# Reading a minibinder's interface with a RelA/SpoT domain protein

The starting design is a 94-residue helical minibinder that rests its third and fourth helices against a bacterial RelA/SpoT domain-containing protein.

Target: MKESPEIQKLEKQLRSTNISAFGFMGTDSRSLSEIINSDMSDLSELGVSITKIVSRMKEITAKAESSLGNWTQIDDRLQARVDEAKGHIICPWPHPAGCAIRITYVRIPETNQDFQWTDLNIHLIEEHNFFEGKGSPYRIEPKELVKIIF

Starting design: MSLLEKVEKLIKIVERQFKVDTSEEEDKKLLKKIIKILEEIKKEYKGKGEARKFLKILLKHLKKVYNGEINPLKHILFKDSIFVLKEIRKEESQ

Predicted complex (target, then binder):
């Protein structure tokens, strides 16, 4: 199926390695639409909305932000901390949006599971339903995310 | 030093550098060291999974950074390196 020139340009930008070794799509051979549709189908099967996921991610980041990089207890099982780097990063979609370079680290001490996301991850999920491609270091598997944050 | 020991050592080196401010000169010196160790790992690593593909991609990218062809943010570059090293560790540990 042919994509519009605008979508083709966007996908080329998402695969670009100028900023990172793997881009936003990593080594995922699926089209952008296929990636988004597959992830949204997974969320539908789980009965969880983008709005609830984003709200919870923002809550965790906000609670951990004030601890200056130290681990904060979020609830009975989950701890988080936030690291912030200099600079900002621009959303690759054609709208004026930039994010701080901030990483939220999450862990469950009982099971030794850990997880992470960036402010840009939250933005991409919220505005574009995009969890990045498989093989991106920043790829978020929706099923794993739901298990961790809820 | 075994392959897995080299991987663990490099992970610790890179993770430590997230926590300190370093000059551009120190960063370039560290990058040279990272590339050297990754080339050694590449010679020794015979896995056929995705991690070998990631390692090749990473090395090509890091050499461009070292040569000044591209200038990614430091923390992104280190995150890419950690990602590949953890994938190698996972495959070696089965």
């Amino acid at each position: 199926m042919k994509e519009s020139p605008e979508i083709q340009k966007l996908e080329k930008q998402l695969r670009s390695t100028n900023i990172s070794a793997f881009g936003f799509m990593g080594t995922d051979s699926r089209s952008l639409s296929e990636i988004i549709n597959s992830d949204m189908s997974d969320l539908s099967e789980l009965g969880v909305s983008i709005t609830k996921i984003v709200s919870r991610m923002k809550e965790i980041t906000a609670k951990a932000e004030s601890s200056l990089g130290n681990w904060t207890q979020i609830d009975d099982r989950l701890q988080a901390r936030v690291d912030e780097a200099k600079g900002h990063i621009i959303c690759p979609w054609p709208h004026p949006a930039g994010c701080a370079i901030r990483i939220t680290y999450v862990r469950i001490p009982e099971t030794n599971q850990d997880f992470q996301w960036t402010d840009l991850n939250i933005h991409l999920i919220e505005e574009h339903n995009f969890f990045e491609g498989k093989g991106s270091p920043y790829r978020i598997e929706p099923k794993e995310l739901v298990k961790i944050i809820f | 030093m075994s392959l897995l020991e080299k991987v663990e050592k490099l992970i610790k080196i890179v993770e430590r550098q997230f926590k300190v401010d370093t000059s551009e000169e120190e960063d370039k010196k560290l990058l040279k060291k990272i590339i050297k160790i990754l080339e050694e790992i590449k010679k020794e690593y015979k896995g056929k999974g995705e991690a070998r593909k990631f390692l090749k991609i990473l090395l090509k990218h890091l050499k461009k950074v070292y040569n000044g062809e591209i200038n990614p943010l430091k923390h992104i570059l280190f995150k890419d390196s950690i990602f590949v090293l953890k994938e190698i560790r996972k495959e070696e540990s089965q």

Binder residues Phe54, Ile57, Phe83 and Val84 gather around the target's Phe22. Nearby, the binder's His61, Ile76 and Asp80 meet the target loop spanning Ile19 to Ala21. All structures and outcomes here are computed, and none has experimental support. Each variant is compared with the working design, the best so far.

## p.Pro72Tyr

Q: Is binding predicted to be better or worse with p.Pro72Tyr?

A: Neither; it looks about equal, and proline stays. This loop residue only grazes the target's Asn18 and Ile19, and tyrosine finds no lasting contact.

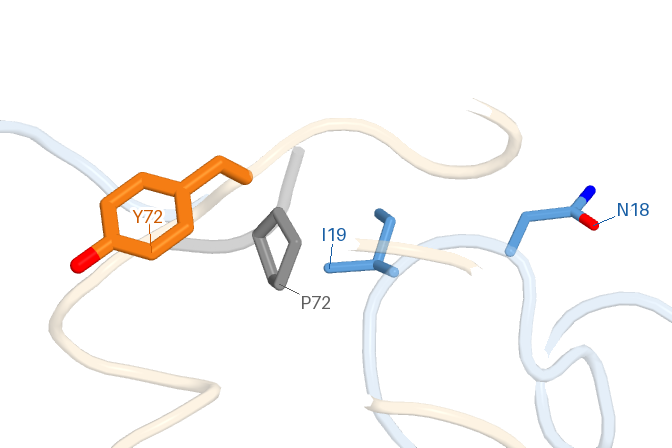
p.Pro72Tyr beside target Asn18 and Ile19, with the old side chain gray, the new one orange and target residues blue. Dashes in these pictures mark polar contacts in a single prediction; the text follows the consensus of the predictions, so the two can differ.

## p.Phe83Leu

Q: Is p.Phe83Leu a predicted gain in affinity?

A: No, predicted affinity falls sharply. On helix 4, phenylalanine covers the target's Phe22, Gly135, Ser136 and Pro137. Leucine reaches only Phe22 and Gly135, suggesting that this patch needs a broad ring.

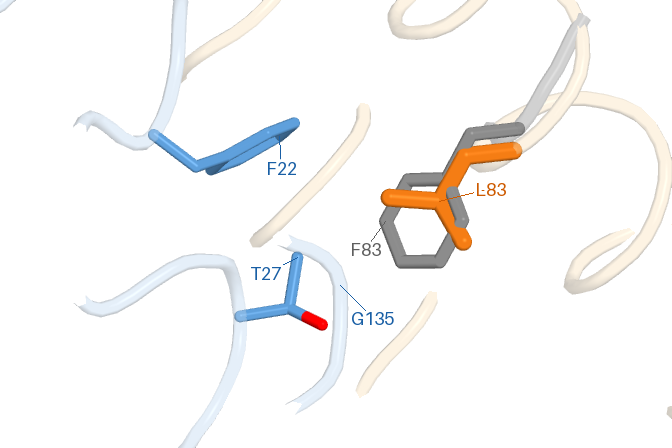
p.Phe83Leu with target Phe22, Thr27 and Gly135, the old binder overlaid on the new pose.

## p.Pro72Asp/p.Lys79His/p.Asp80Glu

Q: What outcome is expected from p.Pro72Asp/p.Lys79His/p.Asp80Glu?

A: Binding is likely much impaired. Asp72 hardly reaches the target, and His79 loses lysine's hydrogen bond to target Gln116, although Glu80 adds one to the target's Phe22 backbone. No single replacement can be blamed.

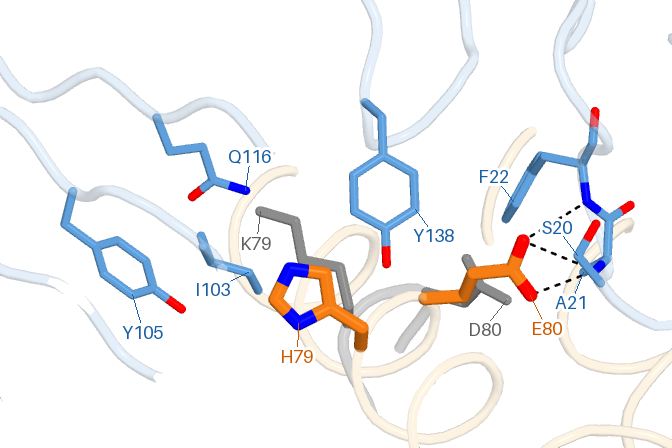
p.Lys79His/p.Asp80Glu near target Ala21, Phe22, Gln116 and Tyr138.

## p.His75Trp/p.Phe83Met/p.Val84Tyr

Q: What's the verdict on p.His75Trp/p.Phe83Met/p.Val84Tyr?

A: Very unfavourable, with much weaker predicted binding. Originally, His75 touches the target's Ala85 and Ile101, while Phe83 and Val84 meet its Phe22. The variant cannot be placed reliably, so the cause remains open.

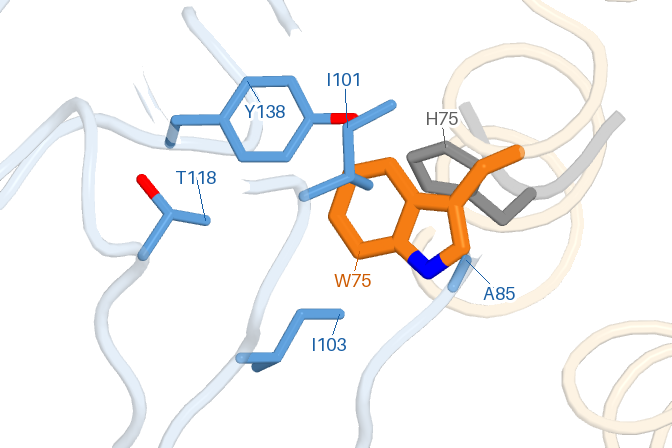
p.His75Trp near target Ala85, Ile101 and Ile103.

## p.Lys79Leu

Q: Does p.Lys79Leu leave modelled binding better or worse?

A: Worse. Leucine on helix 4 still lies against the target's Tyr138 but cannot hydrogen-bond to its Gln116. A polar side chain may suit this spot better.

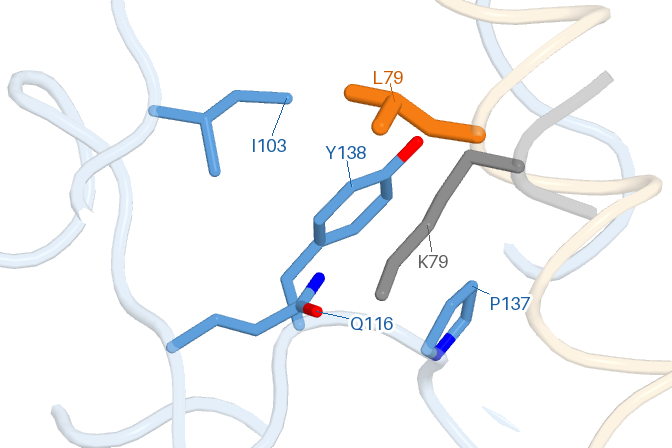
p.Lys79Leu near target Gln116 and Tyr138.

## p.His75Phe

Q: Does p.His75Phe raise predicted affinity?

A: Yes, and it enters the working design. Phenylalanine on helix 4 keeps histidine's contacts with target Ala85 and Ile101 and adds Ile103. A nonpolar ring plausibly matches these hydrophobic residues better than a polar one.

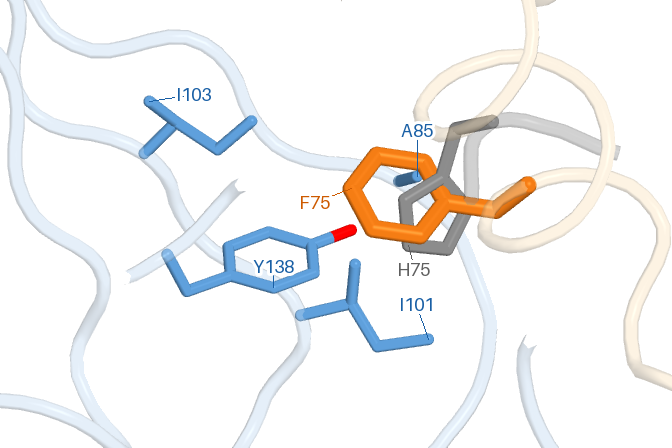
p.His75Phe with target Ala85, Ile101, Ile103 and Tyr138.

## p.Lys53Asn/p.His61Phe/p.Asp80Glu

Q: How is p.Lys53Asn/p.His61Phe/p.Asp80Glu expected to compare with the working design?

A: Binding is likely comparable, and nothing is kept. Asn53 loosens contact with target Thr27. Phe61 gains target Ile19 but loses the hydrogen bond histidine now makes to the target's Thr17 backbone. Glu80 touches more of the target than aspartate does, so gains and losses may cancel.

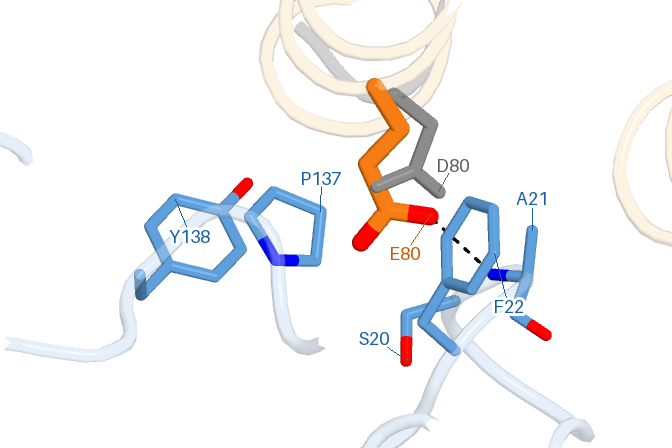
p.Asp80Glu among target Ser20, Ala21, Phe22, Pro137 and Tyr138.

## p.His61Leu

Q: What's the verdict on p.His61Leu?

A: Strongly unfavourable for predicted binding. Leucine on helix 3 still meets target Ser20 and Ala21 but loses the Thr17 hydrogen bond. Phenylalanine also lacks that bond in the preceding variant, so a flat ring may matter too.

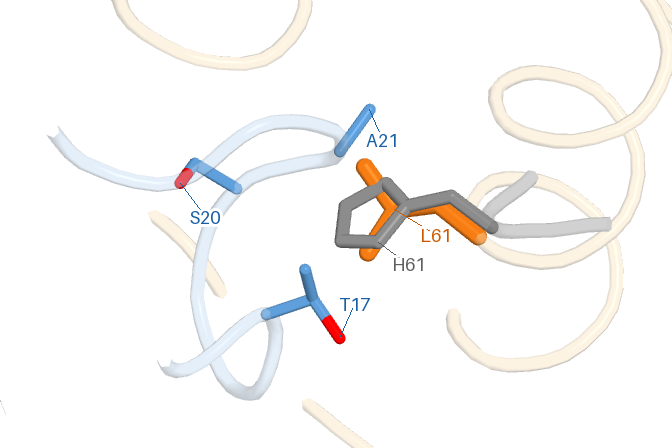
p.His61Leu beside target Thr17, Ser20 and Ala21.

## p.Lys79His

Q: Is computed binding better or worse with p.Lys79His?

A: Neither, so lysine stays. In this working design, lysine touches target Ile103 and hydrogen-bonds to target Tyr105. Histidine keeps only the Ile103 contact, so that bond appears dispensable. Unlike leucine, it remains polar.

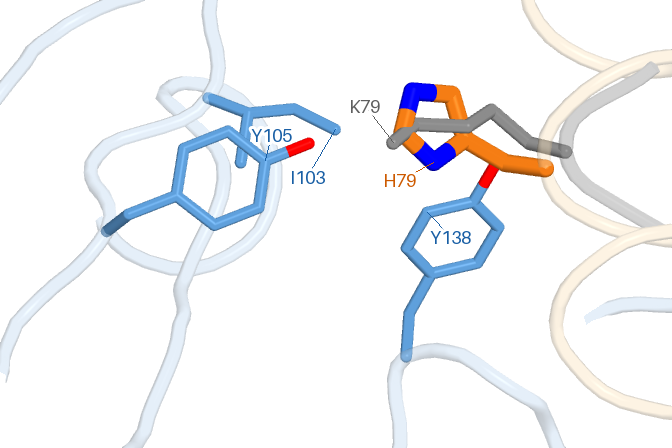
p.Lys79His near target Ile103, Tyr105 and Tyr138.

## p.Pro72Trp

Q: Is p.Pro72Trp expected to increase affinity?

A: No, it lowers predicted affinity. Proline now rests on target Ile19, whereas tryptophan holds no steady contact. Tyrosine may have escaped this penalty because proline then had little contact to lose.

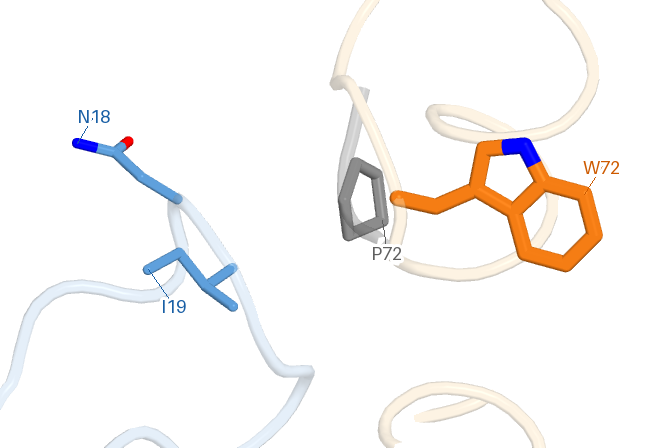
p.Pro72Trp beside target Asn18 and Ile19.

## p.His61Lys/p.Phe75Ser/p.Ile76Leu

Q: What is the forecast for p.His61Lys/p.Phe75Ser/p.Ile76Leu?

A: Binding is likely severely impaired. Two interface rings disappear, and Ile76, which touches target Ile19, Ser20 and Ile89, changes shape. No trustworthy pose emerges to show which change matters.

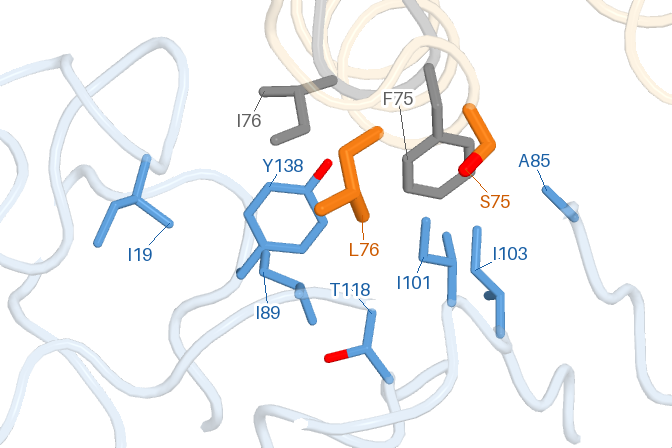
p.Phe75Ser/p.Ile76Leu near target Ile19, Ile89, Ile101 and Ile103.

## p.Asp21Glu/p.Pro72Val/p.Ile76Thr

Q: What's the verdict on p.Asp21Glu/p.Pro72Val/p.Ile76Thr?

A: Favourable: predicted binding improves, and all three are carried forward. Glu21, in a loop, brushes target Lys86 as aspartate does, and Val72 preserves the contact with target Ile19. Thr76 trades hydrophobic packing for a hydrogen bond to that residue's backbone, while binder Lys79 returns to target Gln116. Threonine's hydroxyl may suit the loop, but the credit belongs to the group.

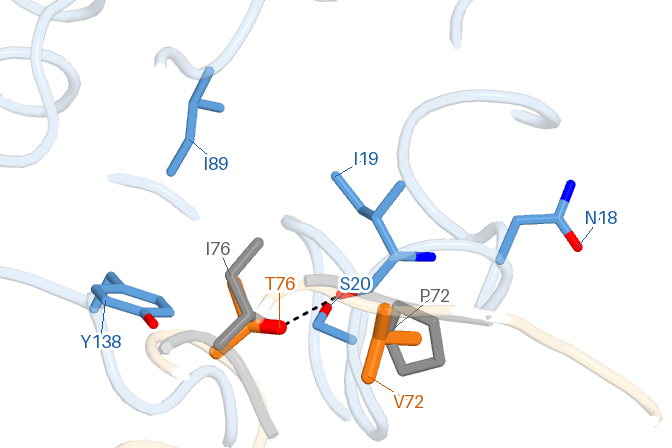
p.Pro72Val/p.Ile76Thr near target Ile19, Ser20 and Ile89.

## p.Phe83Leu

Q: On this working design, does p.Phe83Leu make predicted binding better or worse?

A: Much worse. Leucine now touches target Pro137 and Tyr138, giving up Phe22, Gly135 and Ser136. Again it seems too small to span the patch, and new hydrogen bonds from binder Asp80 to target Tyr138 do not compensate.

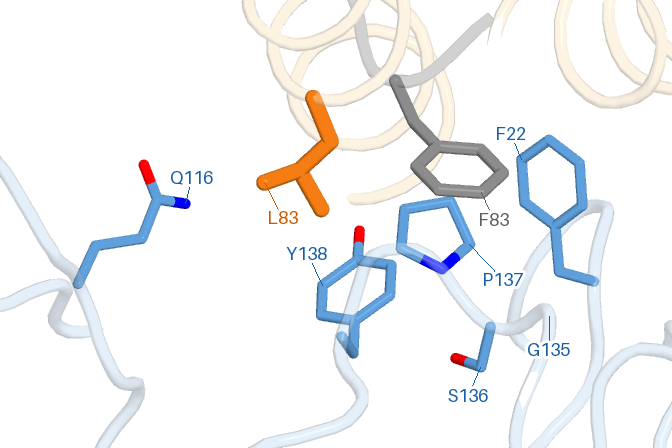
p.Phe83Leu among target Phe22, Gly135, Ser136, Pro137 and Tyr138.

## p.Ser81Ile

Q: Does p.Ser81Ile bring a gain in computed affinity?

A: Yes, and it is kept. Neither side chain steadily touches the target, and a salt bridge from binder Lys19 to target Asp83 disappears, so contacts do not explain the gain. Isoleucine might help seat helix 4 within the binder.

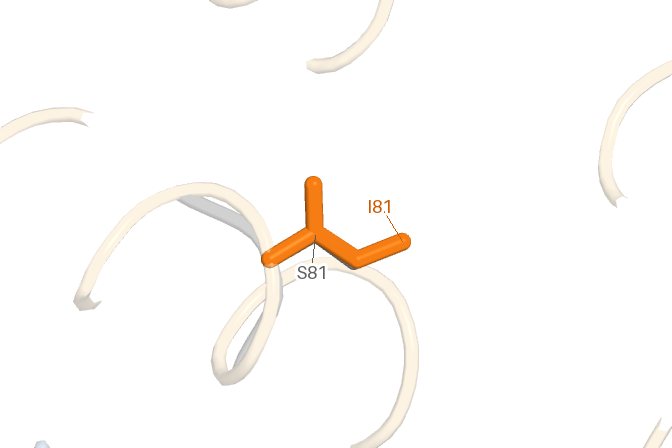
p.Ser81Ile, with no target residue close enough to draw.

## p.Ile70Gln

Q: What binding outcome is expected for p.Ile70Gln?

A: Likely comparable, so isoleucine stays. This loop residue goes from skimming target Thr17 to hydrogen-bonding with its backbone. The new bond may merely replace one with water.

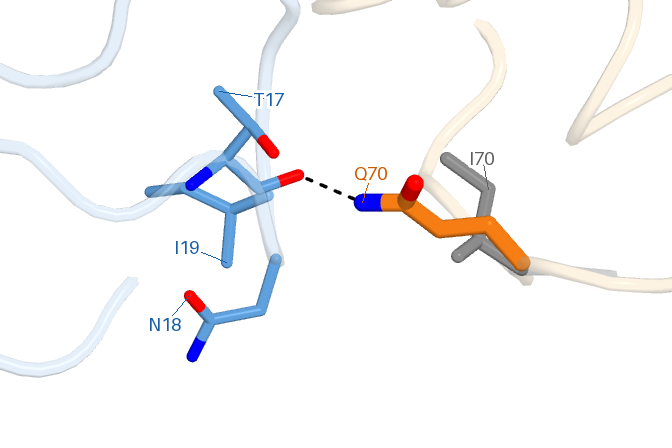
p.Ile70Gln beside target Thr17, Asn18 and Ile19.

## What this target wants

The best design carries p.Asp21Glu/p.Pro72Val/p.His75Phe/p.Ile76Thr/p.Ser81Ile. Its interface is confidently modelled, and its predicted binding is far better than the starting design's.

Final design: MSLLEKVEKLIKIVERQFKVETSEEEDKKLLKKIIKILEEIKKEYKGKGEARKFLKILLKHLKKVYNGEINVLKFTLFKDIIFVLKEIRKEESQ

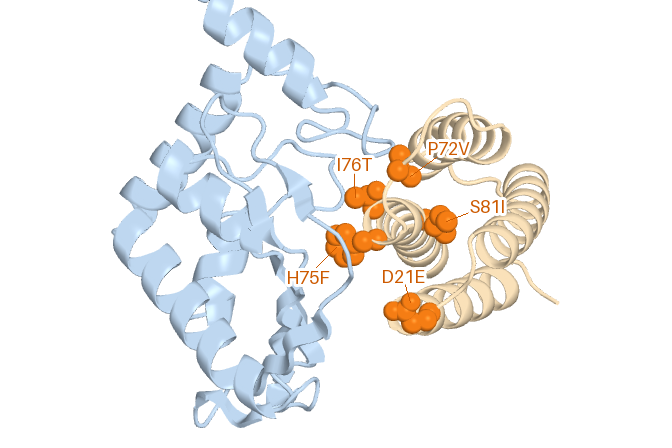
The final complex, with the target pale blue, the binder pale orange and side chains that differ from the start as orange spheres.

The predictions favor a hydrophobic cluster around the target's Phe22, formed by binder Phe54, Ile57, Val84 and the broad ring of Phe83. They also favor phenylalanine at binder position 75, against target Ile101 and Ile103, and a ring such as histidine at 61, over target Ser20 and Ala21.

Polar contacts complete the model: binder Thr76 and Asp80 hydrogen-bond to the target's backbone at Ile19 and Ala21, Lys79 reaches target Gln116, and Glu21 forms a salt bridge with target Lys86. Compact Val72 rests on target Ile19, and Ile81 is favored without direct contact.

The predictions argue against leucine at binder positions 61, 79 and 83 and tryptophan at 72, and against assuming that an extra hydrogen bond means a better design.